Side-chain swaps in a nanobody against a beta-galactosidase C-terminal domain

An isoleucine on a beta strand, ringed by hydrophobic binder side chains, marked the centre of the site on the target, the C-terminal domain of a Dorea beta-galactosidase. The starting binder was a 125-residue nanobody (VHH). All structures here were modelled, and every statement about binding is a prediction drawn from those models, with nothing measured.

Target sequence: MVSPQHGHFYAYERTLGNEKLVVACNFTNKEVPCELFEENKGEELITNYKNHVGGILQPYETRVILYK

Starting nanobody: DVQLVESGGGLVQPGGSLRLSCAASGRTFSDDIMGWFRQAPGKEREFVVAIDSDDITFDAVSLEGRFTISRDNAKNTVYLQINSLRPEDTAVYYCASGSPEGLPGLLFPEAWDYWGQGTLVTVSS

This is the structural model for those sequences.
Amino acid sequence: MVSPQHGHFYAYERTLGNEKLVVACNFTNKEVPCELFEENKGEELITNYKNHVGGILQPYETRVILYK
Amino acid sequence: DVQLVESGGGLVQPGGSLRLSCAASGRTFSDDIMGWFRQAPGKEREFVVAIDSDDITFDAVSLEGRFTISRDNAKNTVYLQINSLRPEDTAVYYCASGSPEGLPGLLFPEAWDYWGQGTLVTVSS
Repeated sequence: MVSPQHGHFYAYERTLGNEKLVVACNFTNKEVPCELFEENKGEELITNYKNHVGGILQPYETRVILYK
Repeated sequence: DVQLVESGGGLVQPGGSLRLSCAASGRTFSDDIMGWFRQAPGKEREFVVAIDSDDITFDAVSLEGRFTISRDNAKNTVYLQINSLRPEDTAVYYCASGSPEGLPGLLFPEAWDYWGQGTLVTVSS
């Protein structure tokens, strides 16, 4: 599990058998750099944004991606 | 006593629509994250959709936007609009509430503090 950062950014991963879940949440009103996700891979399970920008989390963006 | 009570389930035809309600009582849930889960026979309870106190919604991507959550804080009630119903949507639908600190774990039932009894939705095949 990646160490969470209180008040600004929270991220972790969780292994489910041969699959890995990666979760990151931006709790700020600013763009936050985030290199935790392999773009164009995995299955996005949850979103609160229609469009993503690689390498960052947009304000208050949550991404939940399952890698198999 | 805190209660979440779902209603609005029933038998529907494929392609139809249904609106579920979740009436909360015993406390005000306006600061909570509210959400819906479902459980088909023989399967694990799965996340459907959630809404936070600022009305930001969190959607399960596999459900293709067919499930829309809304809340009415004046009525202490949360709704689930289900469109384009398919036989695989047959399940017991559960309303849940949790604290904002649980947002990172919203996929997992254990992150949620209160649960309703569930309402059955059956989509004819």

Residues are numbered sequentially along each chain, without an antibody scheme. At the outset, the binder's framework residues Phe47 and Val61 and its CDR3 residues Leu106 and Leu107 surrounded target Ile46. The backbones of binder Asp59 and Val61 hydrogen-bonded to those of target Thr47 and Leu45, and binder Glu110 formed a salt bridge with target Arg14. A script chose the swaps, all in the binder. Each variant was built on and compared with the parent, the best design up to that point.

Variant 1. With p.Phe108Tyr in CDR3, the nanobody was predicted to bind more weakly. Phe108 had rested against target Arg14 and Leu21, where a plain ring suits both the leucine and the aliphatic stem of the arginine. The variant could not be placed reliably, so its contacts were unknown; the added hydroxyl may have lacked a partner. The parent was kept.

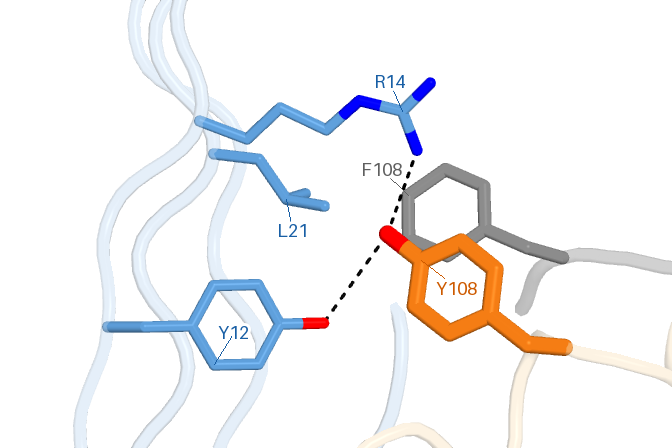
Close-up of p.Phe108Tyr with target Tyr12, Arg14 and Leu21, showing the old side chain in gray, the new one in orange and the target's residues in blue. Only one of the repeated predictions is pictured each time, with dashes for its possible hydrogen bonds; the text goes by what most predictions agree on, which may be fewer bonds.

Variant 2. The CDR3 swap p.Leu107Glu gave a poorer predicted binder and was dropped. Leu107 had lain against target Leu21 and Ile46. No dependable model of the new complex emerged, but a carboxylate would plausibly pay a price for shedding water beside these hydrocarbon side chains.

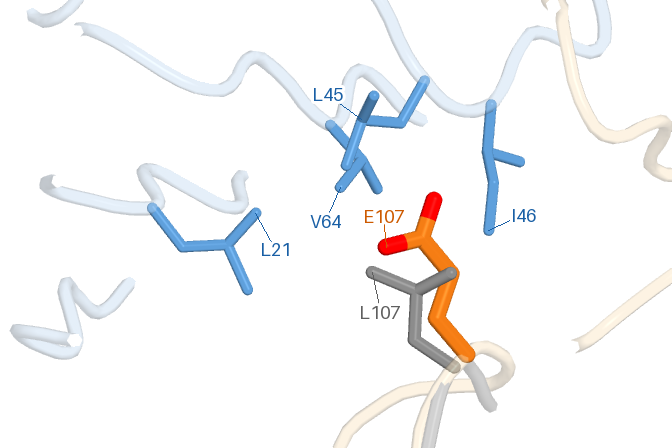
Close-up of p.Leu107Glu, laid onto the parent's pose, with target Leu21, Leu45, Ile46 and Val64.

Variant 3. Two CDR3 swaps, p.Pro104Ile and p.Leu107Phe, together made predicted binding weaker. Pro104 had nestled against target Tyr10, Cys25 and Phe27, with its backbone hydrogen-bonded to target Tyr12. The variant's placement was uncertain. Losing proline's rigidity or crowding the leucine's spot could each have hurt, and neither swap was retained.

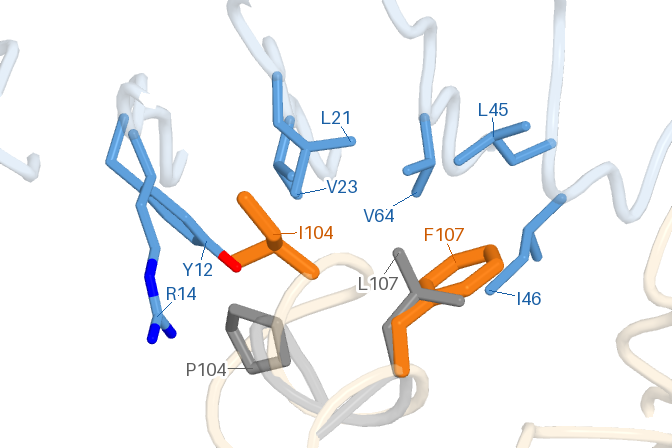
Close-up of p.Pro104Ile and p.Leu107Phe, laid onto the parent's pose, with target Tyr12, Leu21, Val23 and Ile46.

Variant 4. The variant carrying p.Phe108Trp was expected to be a weaker binder. Its binding mode was unresolved, leaving open whether the indole still met target Arg14 and Leu21. Together with the tyrosine result, this suggested a preference for the smaller, wholly nonpolar ring, and Phe108 stayed.

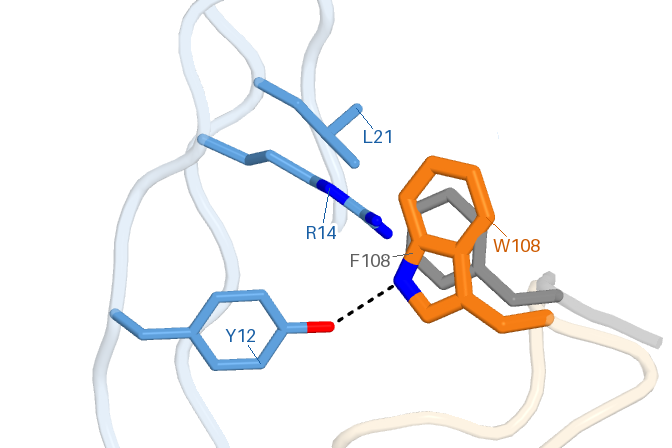
Close-up of p.Phe108Trp with target Tyr12, Arg14 and Leu21.

Variant 5. In CDR2, p.Ile56Tyr led to weaker predicted binding. Ile56 had leaned on Asn48 in a target loop. The model gave no trustworthy position for the variant, so a poor fit of the long ring in place of a compact side chain was only a guess. The swap was discarded.

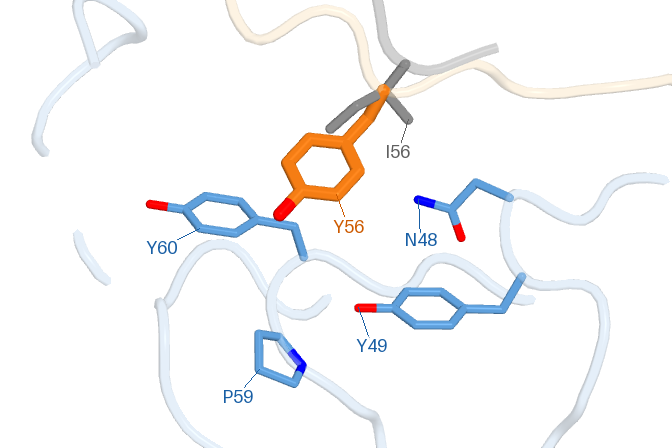
Close-up of p.Ile56Tyr with target Asn48, Tyr49, Pro59 and Tyr60.

Variant 6. With p.Leu107Lys, the nanobody was a poorer predicted binder, and the parent stood. Again the complex could not be modelled with confidence. Both charges had now fared badly at this position, which implied that the patch at target Leu21 and Ile46 favoured a nonpolar partner.

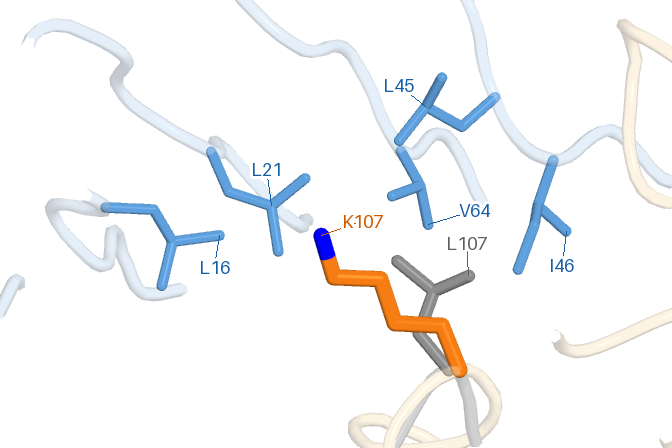
Close-up of p.Leu107Lys, laid onto the parent's pose, with target Leu21, Leu45, Ile46 and Val64.

Variant 7. The CDR3 swap p.Leu103Ile was predicted to bind far more tightly and became the parent. Both isomers touched target Phe27, so the contacts did not explain the size of the gain. Isoleucine branches nearer the backbone, which might have steadied the loop or fitted the ring more closely.

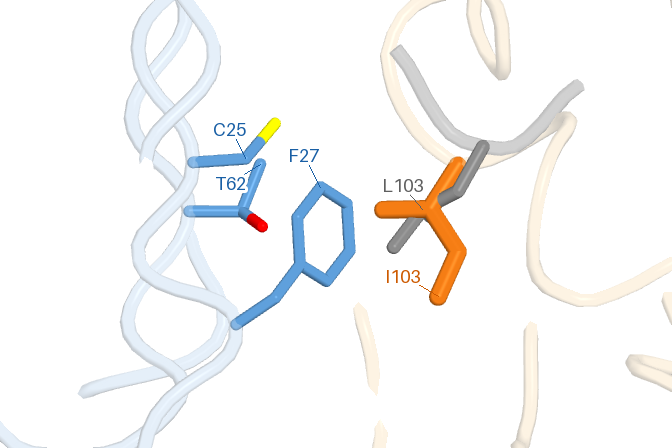
Close-up of p.Leu103Ile with target Cys25, Phe27 and Thr62.

Variant 8. Adding p.Gly105Phe and p.Ala111Ser in CDR3 produced a better predicted binder, and both were carried forward. Gly105 had only grazed target Tyr12, whereas Phe105 lay against target Tyr10 and Tyr12. Position 111 made no persistent contact with either side chain. The new aromatic packing was the likelier cause, although the swaps were not separated and the serine might have influenced the loop.

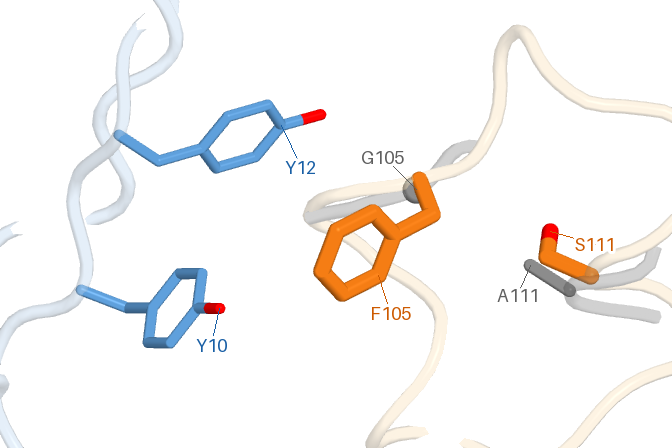
Close-up of p.Gly105Phe and p.Ala111Ser with target Tyr10 and Tyr12.

Variant 9. With p.Asp59Trp in CDR2, the nanobody was expected to be a stronger binder and became the new parent. Asp59 had offered only its backbone hydrogen bond to target Thr47. Trp59 kept that bond and spread its indole over target Thr47, Asn48, Tyr49 and Lys50. The gain probably came from covering this loop, since even polar residues present surfaces on which a ring can rest.

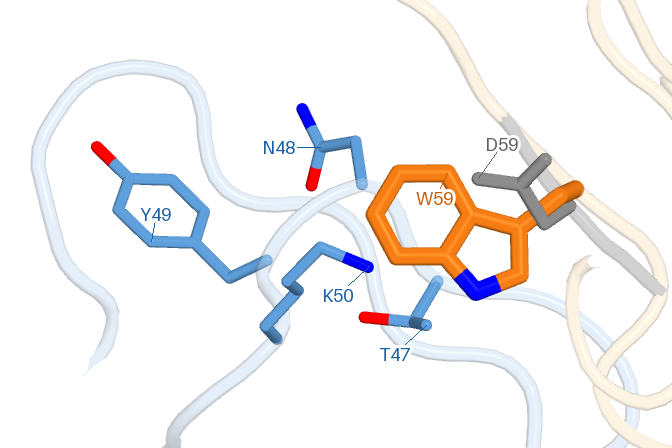
Close-up of p.Asp59Trp with target Thr47, Asn48, Tyr49 and Lys50.

Variant 10. Predicted binding was about the same with p.Phe58Tyr in CDR2. Tyr58 met target Asn48 and Thr62 just as Phe58 had. The hydroxyl appeared to be tolerated among these polar neighbours but gained no hydrogen bond to the target, and the parent was unchanged.

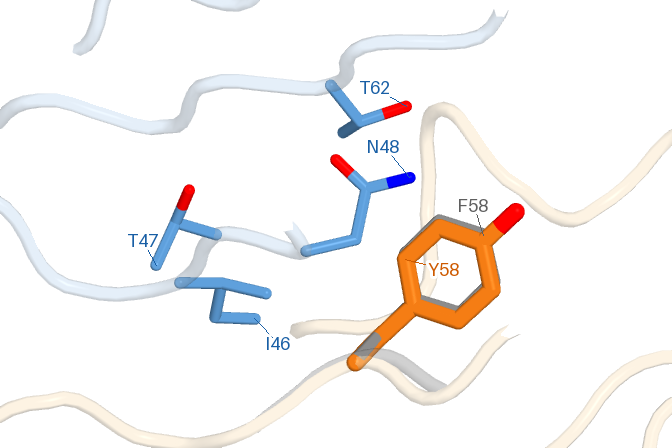
Close-up of p.Phe58Tyr with target Ile46, Thr47, Asn48 and Thr62.

Variant 11. The CDR3 swap p.Pro100Tyr left predicted binding essentially level and was not adopted. Pro100 had made no lasting contact, while Tyr100 reached target Phe27, and binder Leu107 picked up target Leu45. The extra contacts brought no evident benefit, perhaps because losing the proline's restraint offset them.

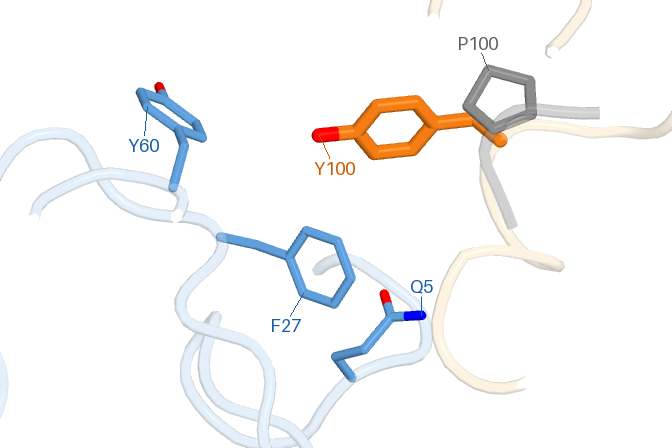
Close-up of p.Pro100Tyr with target Gln5, Phe27 and Tyr60.

Variant 12. With p.Thr57Ser in CDR2, the nanobody was predicted to bind about as tightly as the parent, which was kept. Either residue merely brushed target Thr47 and Asn48, so the threonine's methyl group seemed to matter little.

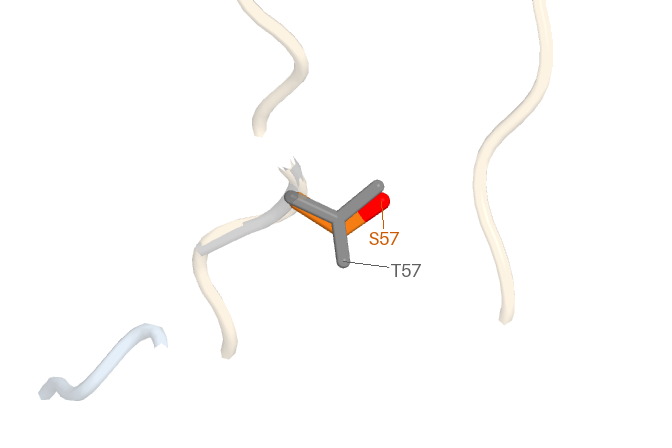
Close-up of p.Thr57Ser, with no target residue near enough to be drawn.

Variant 13. Combining p.Ile56Pro with p.Thr57Ser gave a poorer predicted binder, and the pair was dropped. Pro56 kept only a glancing touch of target Asn48, where Ile56 had made firm contact, and Ser57 remained marginal. Because the serine alone had been neutral, the proline was the probable cause, through lost packing or a constrained backbone.

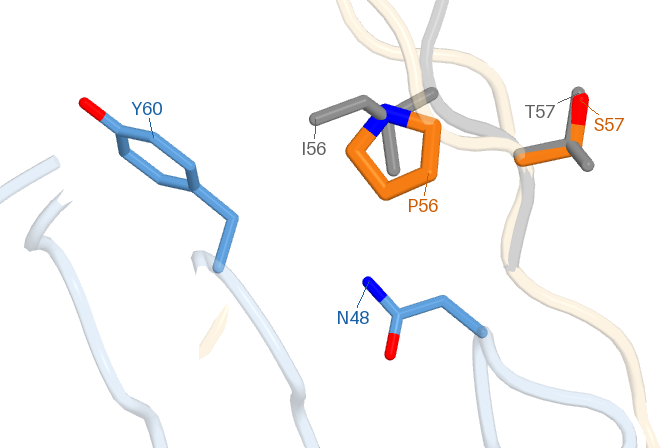
Close-up of p.Ile56Pro and p.Thr57Ser with target Asn48 and Tyr60.

Variant 14. With p.Trp59Asp and p.Ile103Leu, predicted binding was far weaker. Asp59 held the backbone bond to target Thr47 but gave up the side-chain coverage from there to target Lys50. Leu103 still met target Phe27 and added target Thr62, while binder Leu107 gained target Val64, yet these did not compensate. The loss agreed with the separate gains in variants 7 and 9, and Trp59 and Ile103 stayed.

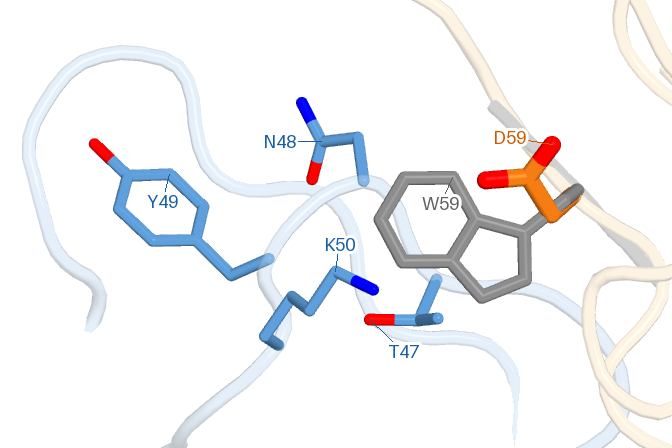
Close-up of p.Trp59Asp with target Thr47, Asn48, Tyr49 and Lys50.

Variant 15. The pair p.Pro104Val and p.Phe108Trp was predicted to bind more weakly and was set aside. Val104 preserved the proline's contacts, including the backbone bond to target Tyr12. Trp108 still lay against target Arg14 and Leu21 and added a hydrogen bond to target Tyr12, but binder Phe105 lost target Tyr10. The loop may have shifted unfavourably. Trp108 had already fared poorly alone on an earlier parent, so the valine's share was unclear.

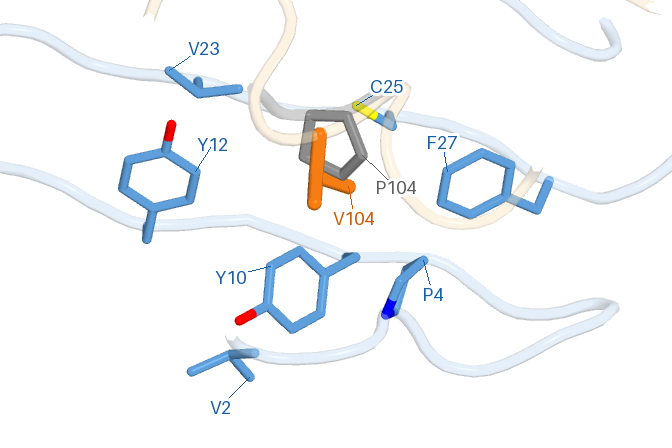
Close-up of p.Pro104Val with target Tyr10, Tyr12, Cys25 and Phe27.

Variant 16. The nanobody with p.Phe58Ser and p.Trp59Val was expected to be a much weaker binder. These swaps removed the neighbouring CDR2 rings that had covered target Thr62 and the stretch from Thr47 to Lys50, and no credible pose was found. The small replacements probably could not span that surface, though their separate effects were unknown. The parent was retained.

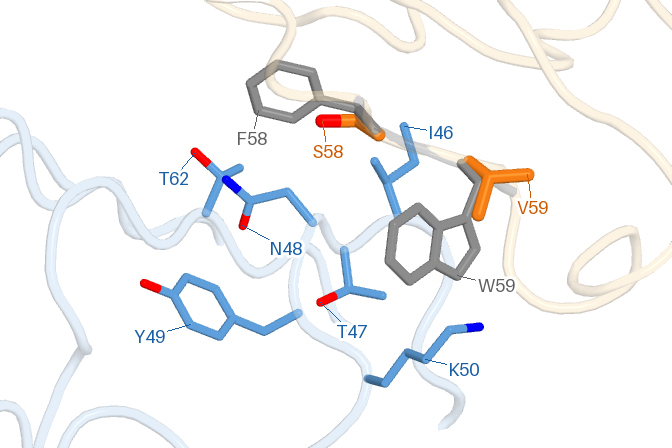
Close-up of p.Phe58Ser and p.Trp59Val, laid onto the parent's pose, with target Thr47, Asn48, Tyr49, Lys50 and Thr62.

Variant 17. Together, p.Thr57Val and p.Phe105Tyr made little difference to predicted binding, and neither was carried forward. Val57 stayed on the fringe of target Thr47 and Asn48. Tyr105 kept the packing against target Tyr10 and Tyr12 and hydrogen-bonded to the former. That bond may only have repaid the cost of taking the hydroxyl out of water.

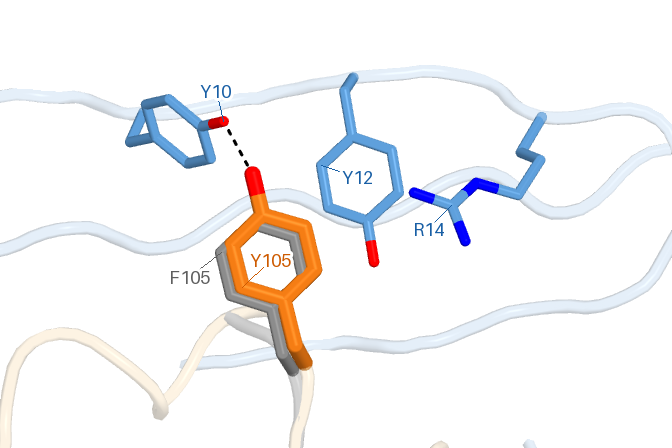
Close-up of p.Phe105Tyr with target Tyr10, Tyr12 and Arg14.

Variant 18. The swap p.Trp59Phe gave a comparable predicted binder, so the parent stood. Phe59 kept the backbone bond and the contacts with target Thr47, Asn48 and Lys50, losing target Tyr49, while binder Leu107 gained target Leu45. A single ring appeared to cover enough of the loop.

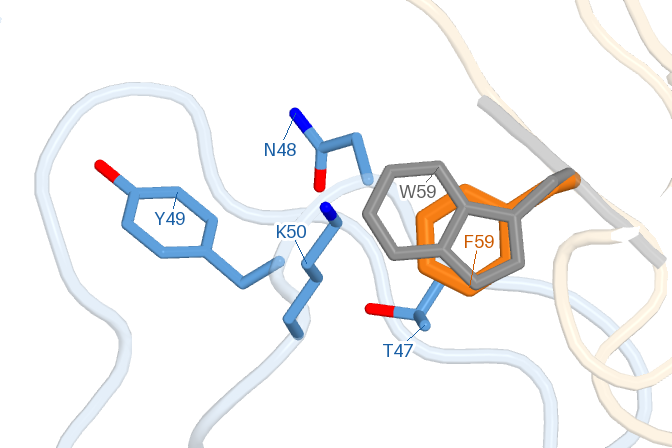
Close-up of p.Trp59Phe with target Thr47, Asn48, Tyr49 and Lys50.

Variant 19. With p.Phe58Val, the nanobody was predicted to bind far more weakly, and the swap was rejected. The variant had no reliable placement. Since tyrosine had been tolerated, hydrophobicity alone seemed insufficient here, and engaging target Asn48 and Thr62 probably took the reach and flat face of a ring.

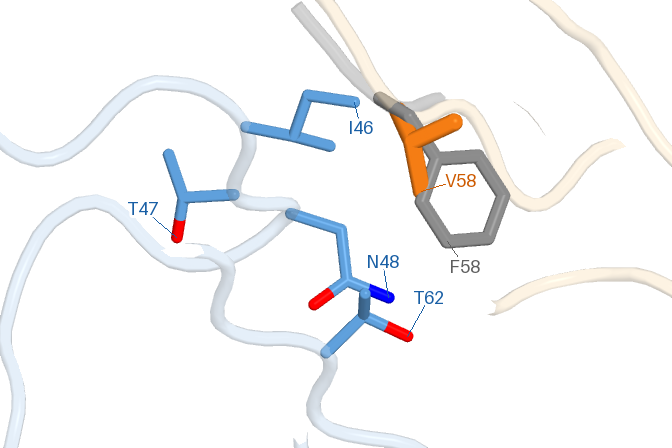
Close-up of p.Phe58Val with target Ile46, Thr47, Asn48 and Thr62.

The best design overall was variant 9, which differed from the start by p.Asp59Trp, p.Leu103Ile, p.Gly105Phe and p.Ala111Ser. It was a far better predicted binder than the starting nanobody, and its interface was modelled with confidence.

Final nanobody: DVQLVESGGGLVQPGGSLRLSCAASGRTFSDDIMGWFRQAPGKEREFVVAIDSDDITFWAVSLEGRFTISRDNAKNTVYLQINSLRPEDTAVYYCASGSPEGIPFLLFPESWDYWGQGTLVTVSS

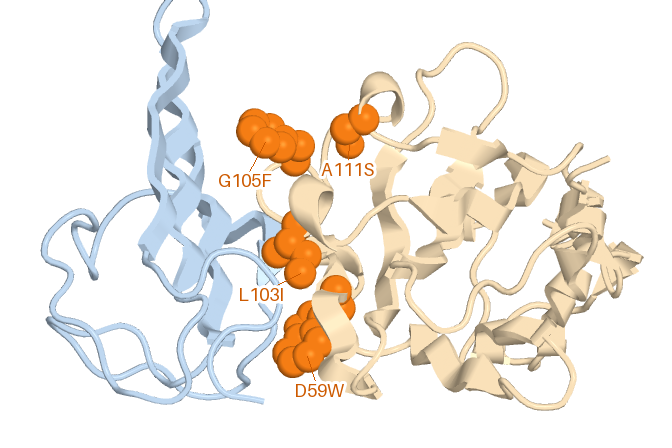
The whole final complex, with the target in pale blue, the binder in pale orange and the side chains that differ from the start as orange spheres.

The predictions favoured a binder that covered this target with well-fitted nonpolar and aromatic side chains. At the centre, binder Phe47, Val61, Leu106 and Leu107 enclosed target Ile46, beside backbone bonds from binder positions 59 and 61 to target Thr47 and Leu45. Phe47, Val61 and Leu106 were never varied, so their preferences remained untested.

In CDR2, the models favoured isoleucine at 56 against target Asn48, phenylalanine or tyrosine at 58 against target Asn48 and Thr62, and tryptophan or phenylalanine at 59 over the loop leading to target Lys50. Position 57 tolerated the small residues tried. In CDR3, they favoured isoleucine at 103 against target Phe27, probably phenylalanine or tyrosine at 105 against target Tyr10 and Tyr12, leucine at 107, and phenylalanine at 108 against target Arg14 and Leu21. Proline remained the safer choice at 104, although it was only ever replaced alongside another swap.

The predictions argued against either charge at 107, larger rings at 108, tyrosine or proline at 56, and small side chains at 58 or 59. An added contact or hydrogen bond did not by itself make a better predicted binder.